The target was the bacterial tRNA threonylcarbamoyladenosine biosynthesis protein TsaE.

Target sequence: MNLTIITKSSEETKNLGKKVSRLAKPGDLLAFYGELGAGKTCFIQGIARGLKVKDYVNSPSFTIINEYQGKIPIYHFDLFRLNNAEEILEFSYEEYFYGEGLTVIEWAEKIEQFLPKEHLKIDIKFKDRYIRTISFIPQGDKFSNFVEELNKIENFRG

Starting minibinder sequence: WIQIAKILMKIVKRLLMAVASGGGNSRQSRRQYARYVQILQALQELFERLRRRRRRRRRRRRRQ

Co-folded model of the target and the binder:
């Protein structure tokens, strides 16, 4: 089951990330797709805010991986600079993917063959200059309930 | 067993990088690369299952 949500500003995108953080559990992996400037980092800043991260959250384009400590650890990957998927093999990424924190990956398509079977794709597209279409696409069975619960939060809160 | 899975993944990662850096665009090179990816995926699934079982055993001990 897929869920698509429209946001009309960067603040709405950040607020959606905060709502997603309520459902995130240790060991979850969120794989972000979308063009440069679509709002992936903005969404992740919202997640971090919802998990009470105190640190400044930026995309780790040079370092590849940043770690933040909130209610649970957040492992933030930015794969923009990878030229090929094999470059990730130099990292012990499995310690993050299968660890006890929340993994969030920008440019996840760069390592699709190495992603866990169970993950949530989050695809952010431009619909208009200020409007984003954000699609939640569960991979495997684990995240179908996640998407249903997110839909309830969006409808109930209004 | 978790450490054995890590060692095996490290070996397969090295084989993958070697095949990729060998510069082969041949059908044989692509098939060998795909085989190593499949092995790595299987090892990752094993690693996940071993970590999940370890967490369940720790939870049961804390309840006793």
């Amino acid at each position: 089951m897929n869920l698509t949500i429209i946001t009309k500003s960067s603040e709405e995108t950040k607020n959606l990330g905060k709502k997603v953080s309520r459902l995130a559990k240790p060991g979850d992996l969120l794989a972000f797709y979308g063009e440069l400037g679509a709002g992936k980092t903005c969404f992740i800043q919202g997640i971090a805010r919802g998990l009470k991260v105190k640190d400044y959250v930026n995309s780790p384009s040079f370092t590849i991986i940043n770690e933040y400590q909130g209610k649970i650890p957040i492992y933030h990957f930015d794969l923009f600079r990878l030229n090929n998927a094999e470059e990730i093999l130099e990292f012990s990424y499995e310690e993050y993917f299968y660890g006890e924190g929340l993994t969030v990956i920008e440019w996840a398509e760069k390592i699709e063959q190495f992603l866990p079977k169970e993950h949530l794709k989050i695809d952010i597209k431009f619909k208009d200059r200020y409007i984003r279409t954000i699609s939640f696409i569960p991979q495997g069975d684990k995240f179908s309930n996640f998407v249903e619960e997110l839909n309830k939060i969006e409808n109930f809160r209004g | 067993w978790i450490q054995i899975a890590k060692i095996l993944m490290k070996i397969v990662k090295r084989l993958l990088m070697a095949v990729a850096s060998g510069g082969g665009n041949s059908r044989q090179s692509r098939r060998q690369y795909a085989r190593y990816v499949q092995i790595l995926q299987a090892l990752q699934e094993l690693f996940e299952r071993l970590r999940r079982r370890r967490r369940r055993r720790r939870r049961r001990r804390r309840r006793q």

All structures and binding outcomes described here are in silico predictions, not measurements.

## Variant 1: E48L and R51K

The E48L/R51K variant was predicted to be a worse binder than the incumbent, the best design so far, which was still the starting sequence. On the binder's second helix, L48 lay against target Y98 as the glutamate had, and K51 kept the arginine's salt bridge to target E95. The losses came elsewhere, including binder K13's packing on target Y93 and binder Q44's hydrogen bond to the target F114 backbone. Neither substitution was kept.

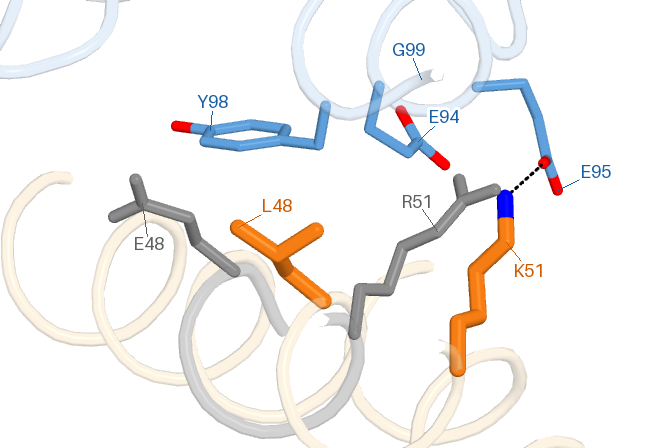
R51K and E48L near target E94, E95, Y98 and G99, with old side chains gray, new ones orange and target residues blue. In every panel, a dashed line is a polar contact in that particular model; some don't hold up in repeat predictions, and the text doesn't count them.

## Variant 2: L40F and Q44Y

With L40F and Q44Y, the binder was expected to be far poorer than the incumbent, and it had no reliable pose. On the second helix, L40 had rested against target F114, while Q44 had hydrogen-bonded to target Y93, Y98 and the F114 backbone. Two large rings may have crowded this already aromatic patch.

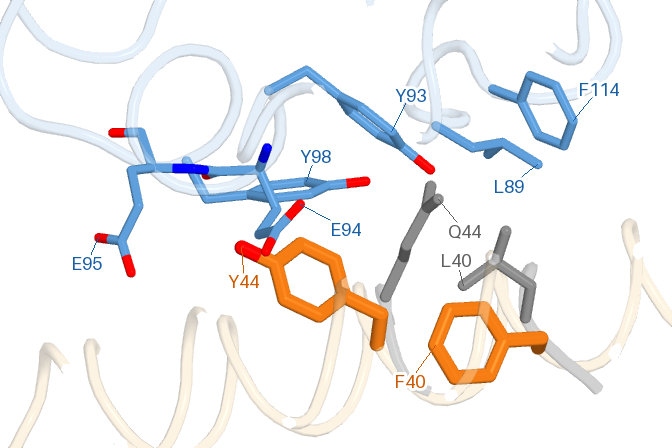
Q44Y and L40F, overlaid on the earlier design's pose, near target Y93, Y98 and F114.

## Variant 3: Q41H and R51T

After Q41H and R51T, predicted binding persisted essentially unchanged. Binder H41 preserved the glutamine's hydrogen bond to the target Q113 backbone and added packing on target F114. Binder T51 gave up the salt bridge to target E95 and only grazed target Y98, and some contacts elsewhere lapsed. The bridge thus appeared dispensable here, although gains may have offset losses. The incumbent stayed.

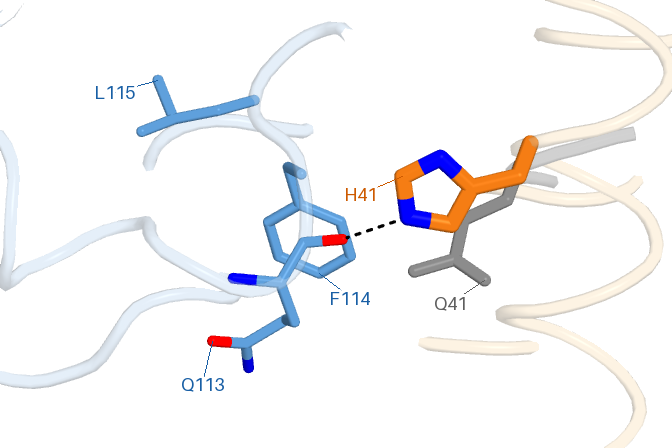
Q41H beside target Q113, F114 and L115.

## Variant 4: K6R and R51I

The K6R/R51I variant was computed to bind far worse than the incumbent and could not be placed with confidence. Binder K6, on the first helix, and R51, on the second, had both formed salt bridges with target E95. Isoleucine cannot do so, but neither could the threonine of variant 3, so lost charge alone was an incomplete explanation.

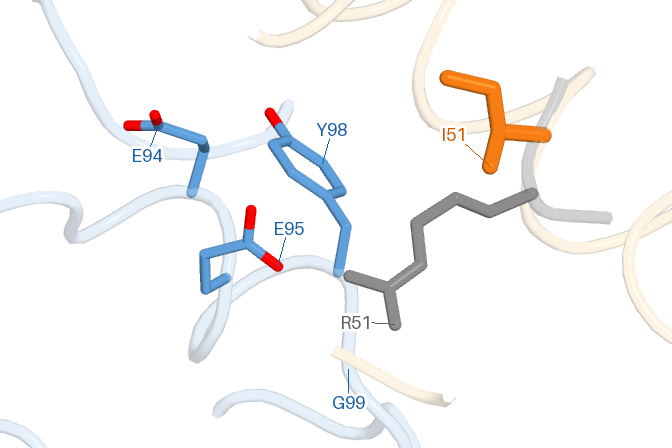
R51I, overlaid on the earlier design's pose, near target E94, E95, Y98 and G99.

## Variant 5: L16Q and E45D

L16Q and E45D gave what was predicted to be a much poorer binder, with no dependable pose. On the first helix, L16 had packed against target L89 and F114, a hydrophobic surface ill suited to a polar amide. On the second, E45 had paired with target K117, which the shorter aspartate might have struggled to reach. Either change could have been responsible.

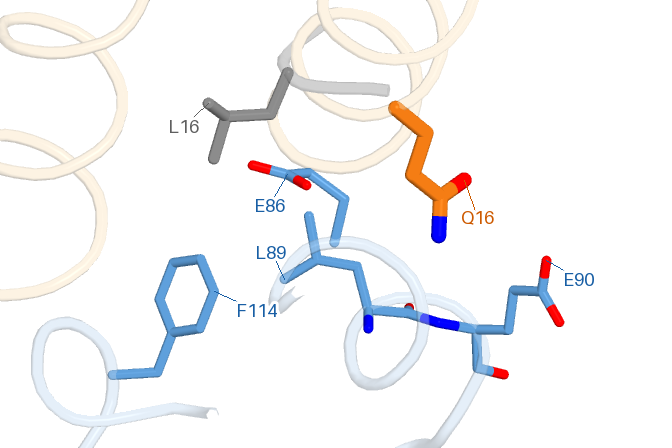
L16Q, overlaid on the earlier design's pose, near target E86, L89, E90 and F114.

## Variant 6: K13L and R55H

With K13L and R55H, modelled binding deteriorated sharply and the pose became uncertain. Binder K13, on the first helix, had packed against target L89 and Y93, hydrogen-bonded to the target F91 backbone and formed a salt bridge with target E94. Leucine could imitate only the packing. Histidine, short and mostly neutral, was also an unlikely substitute for binder R55's salt bridge to E100, in a target loop.

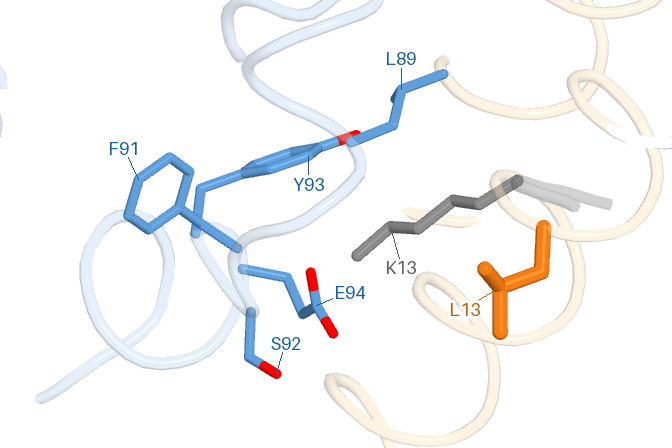
K13L, overlaid on the earlier design's pose, near target L89, F91, Y93 and E94.

## Variant 7: M9I and R35M

The M9I/R35M variant was predicted to be a far worse binder, and no trustworthy pose emerged. M9, on the binder's first helix, had lain against target E94, whereas R35, on the second, had no lasting target contact. Branched isoleucine may have fitted less well than flexible methionine, but the contacts did not explain so large a drop.

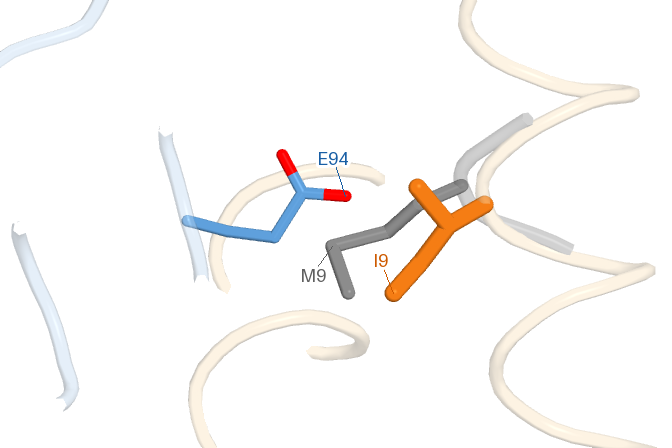
M9I beside target E94.

## Variant 8: K6R and V37L

With K6R and V37L, the binder was expected to be better than the incumbent. Binder R6 retained the salt bridge to target E95. On the second helix, V37 had touched only target Q113, but the longer L37 also reached target F114, plausibly covering more hydrophobic surface. Binder E45 stopped packing on target K117, though their salt bridge remained.

Both substitutions were carried forward in the new incumbent, and neither could be credited alone. The result also shifted suspicion in variant 4 toward R51I.

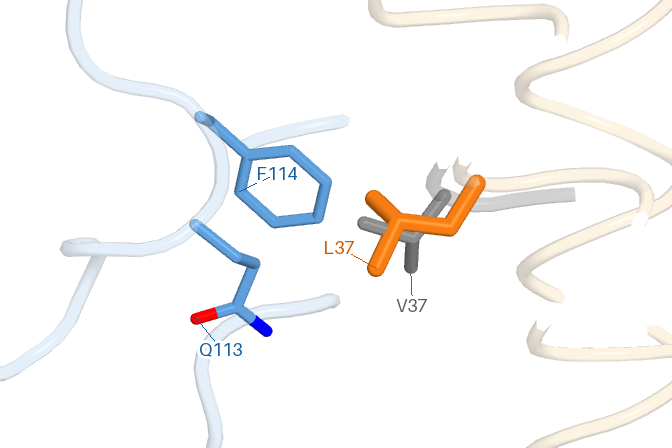
V37L beside target Q113 and F114.

## Variant 9: K13L and Q44L

After K13L and Q44L, predicted binding fell far below that of the new incumbent, leaving no credible pose. Binder K13 and Q44 had both packed against target Y93 while making hydrogen bonds nearby. Leucine offers no side-chain hydrogen bonds, so the result suggested that hydrophobic contact alone was not enough in this region.

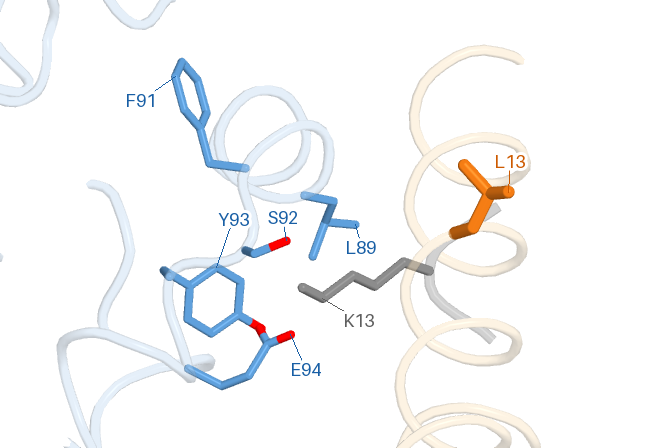
K13L, overlaid on the earlier design's pose, near target L89, F91, Y93 and E94.

## Variant 10: Q41L and E48L

The Q41L/E48L variant was computed to bind far worse than the incumbent and lacked a convincing pose. Binder Q41 had hydrogen-bonded to the target Q113 backbone, which histidine could also do but a leucine side chain could not. Binder E48 had rested on target Y98. E48L had now appeared in two predicted setbacks, though never alone.

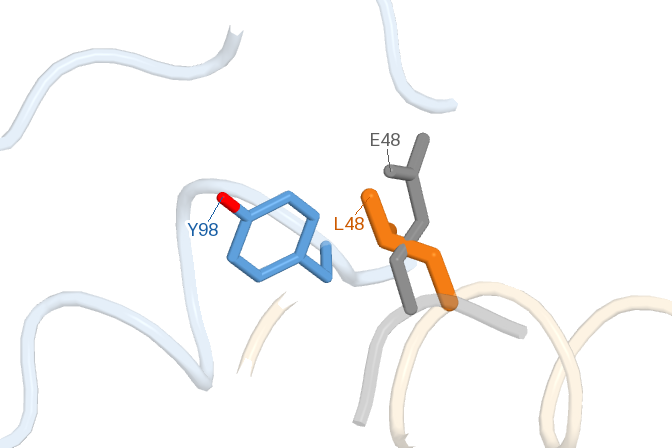
E48L, overlaid on the earlier design's pose, beside target Y98.

## Variant 11: K13I and F47T

K13I and F47T yielded a binder expected to be much poorer than the incumbent, with its placement unresolved. Like leucine, isoleucine removed the charged tip that binder K13 had offered to target E94. On the second helix, F47 had spread its ring against target E94 and Y98, an area that small threonine probably could not cover.

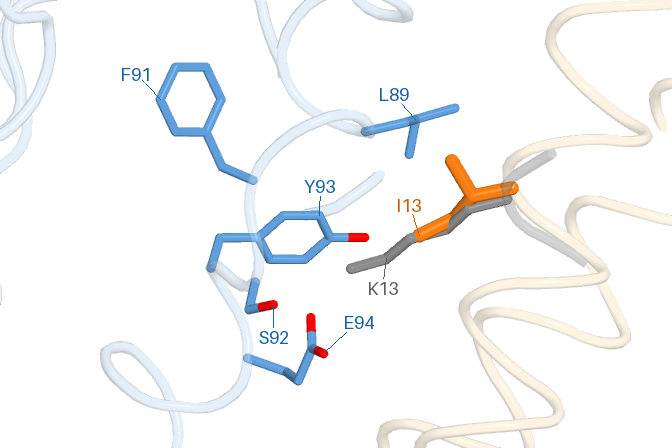
K13I, overlaid on the earlier design's pose, near target L89, F91, Y93 and E94.

## Variant 12: L40I and E45I

With L40I and E45I, modelled binding deteriorated greatly and no pose was well supported. Binder L40 had packed on target F114, and isoleucine would present a different shape there. E45I removed the charge that had paired with target K117. Both new residues branch close to the backbone, which may also have suited the binder's second helix less well.

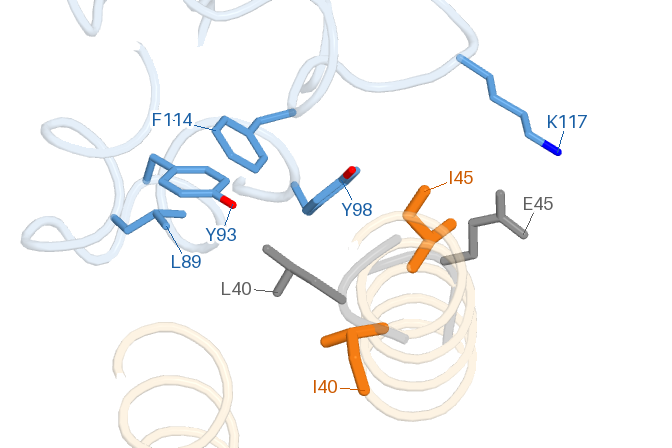
E45I and L40I, overlaid on the earlier design's pose, near target Y93, Y98, F114 and K117.

## Variant 13: M17R and E48Y

The M17R/E48Y variant was predicted to be a far worse binder than the incumbent. On the first helix, R17 kept the methionine's packing on target L89 and added a salt bridge to target E90. Binder Y48 extended beyond target Y98 to E94 and E95, hydrogen-bonding to the latter, and binder Q44 also engaged target E94.

However, binder M9 lost target E94, and binder K13 lost target Y93 and the F91 backbone. The new contacts may have come at the expense of more valuable ones.

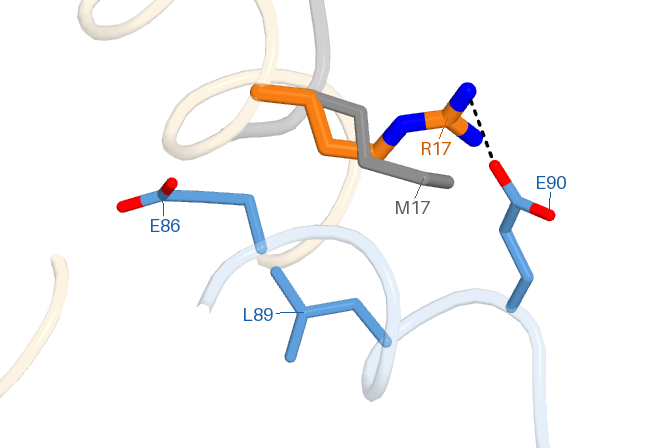
M17R near target E86, L89 and E90.

## Variant 14: M17F and E45Y

With M17F and E45Y, the binder was expected to be far poorer and had no reliable placement. A rigid ring replaced the pliable binder methionine that had lain against target L89, and tyrosine removed the binder's negative charge opposite target K117. Poor fit, lost attraction or both could have contributed.

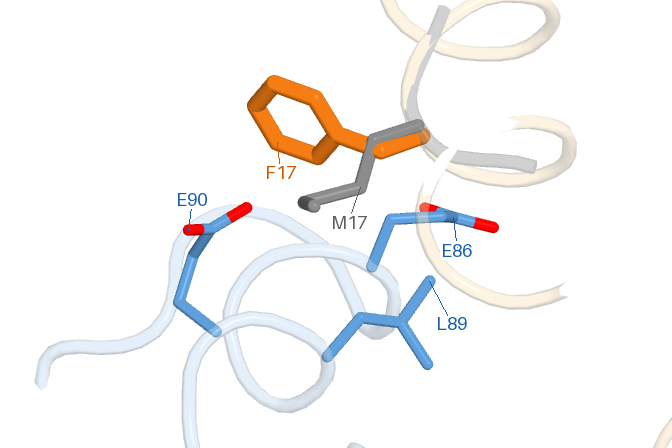
M17F near target E86, L89 and E90.

## Variant 15: K13R and R51K

After K13R and R51K, predicted binding deteriorated steeply. Both binder positions kept their salt bridges, to target E94 and E95 respectively. R13 still bonded to the target F91 backbone and added hydrogen bonds to target S92 and the L89 backbone, but no longer packed on target Y93. Binder Q44 lost its hydrogen bonds to target Y98 and the F114 backbone. Conserving charge, it seemed, had not conserved the fit.

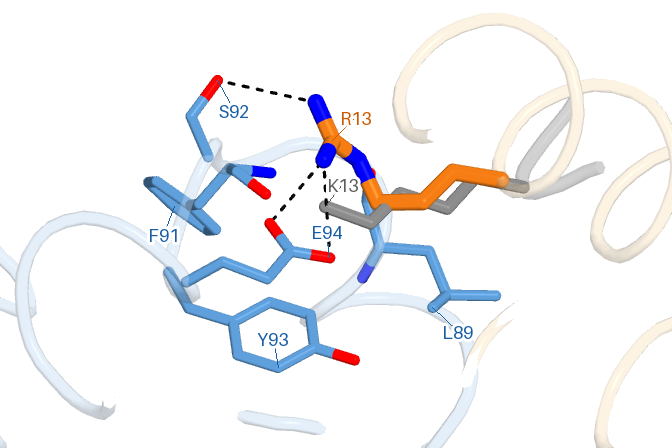
K13R near target L89, F91, S92, Y93 and E94.

## Variant 16: Q32A and E48G

The Q32A/E48G variant was predicted to be a better binder than the incumbent. Position 32, on the binder's second helix, made no lasting target contact before or after. Binder G48 only brushed target Y98, where the glutamate had packed, while binder E45 regained its packing on target K117 and hydrogen-bonded to that residue's backbone.

Removing an acidic side chain near an acidic surface may have helped, as may the extra room, since neutral but bulky leucine and tyrosine had accompanied setbacks. Alanine's preference for helices could also have contributed. Both substitutions were kept.

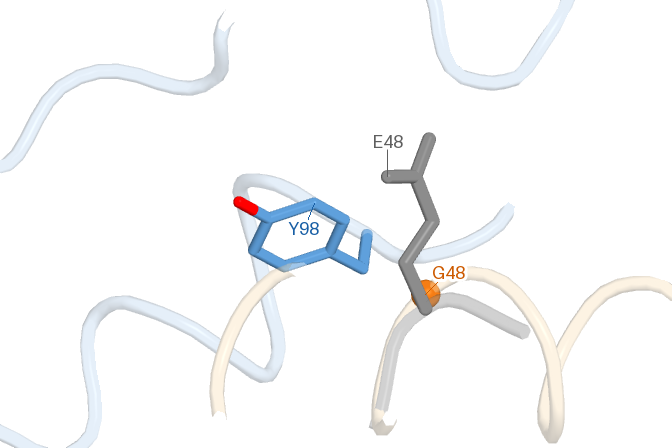
E48G beside target Y98.

## The resulting design

The best design overall carried K6R, Q32A, V37L and E48G. It was predicted to bind far better than the starting design, with a confidently modelled interface.

Final sequence: WIQIARILMKIVKRLLMAVASGGGNSRQSRRAYARYLQILQALQELFGRLRRRRRRRRRRRRRQ

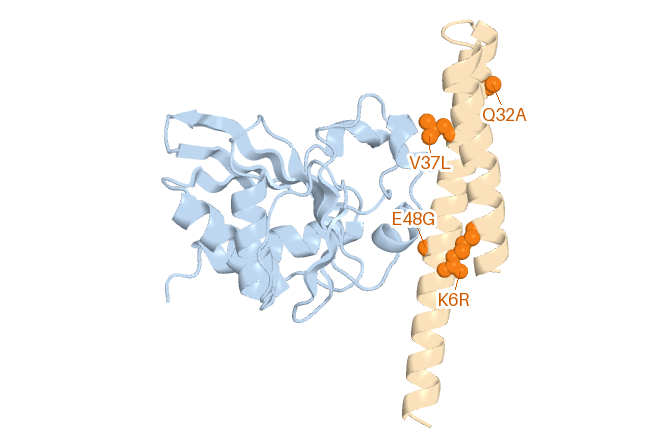
The whole final complex, with the target pale blue, the binder pale orange and side chains that differ from the start as orange spheres.

## What the target wanted from a binder

Because substitutions always came in pairs, these preferences were inferences. The predictions favored lysine at binder position 13 and glutamine at 44, which combined packing around target Y93 with well-placed polar bonds. Every variant that replaced either fared far worse.

Around target L89 and F114, they favored aliphatic binder side chains: L16, M17, L37 and L40. The binder's F47 covered target E94 and Y98, its M9 lay on target E94, and its A20 and Y33 met target E86, with Y33 also bonding to target Q113.

Positive charges at binder positions 6, 51 and 55 complemented target E95 and E100, although threonine at 51 was tolerated alongside Q41H. Binder position 41 suited a hydrogen-bond donor for the target Q113 backbone, 45 suited glutamate facing target K117, and 48 did best with glycine.

The predictions argued against replacing hydrogen-bonding side chains with purely hydrophobic ones, adding rings at binder positions 17, 40, 44, 45 or 48, and assuming that a chemically similar substitution would preserve the fit.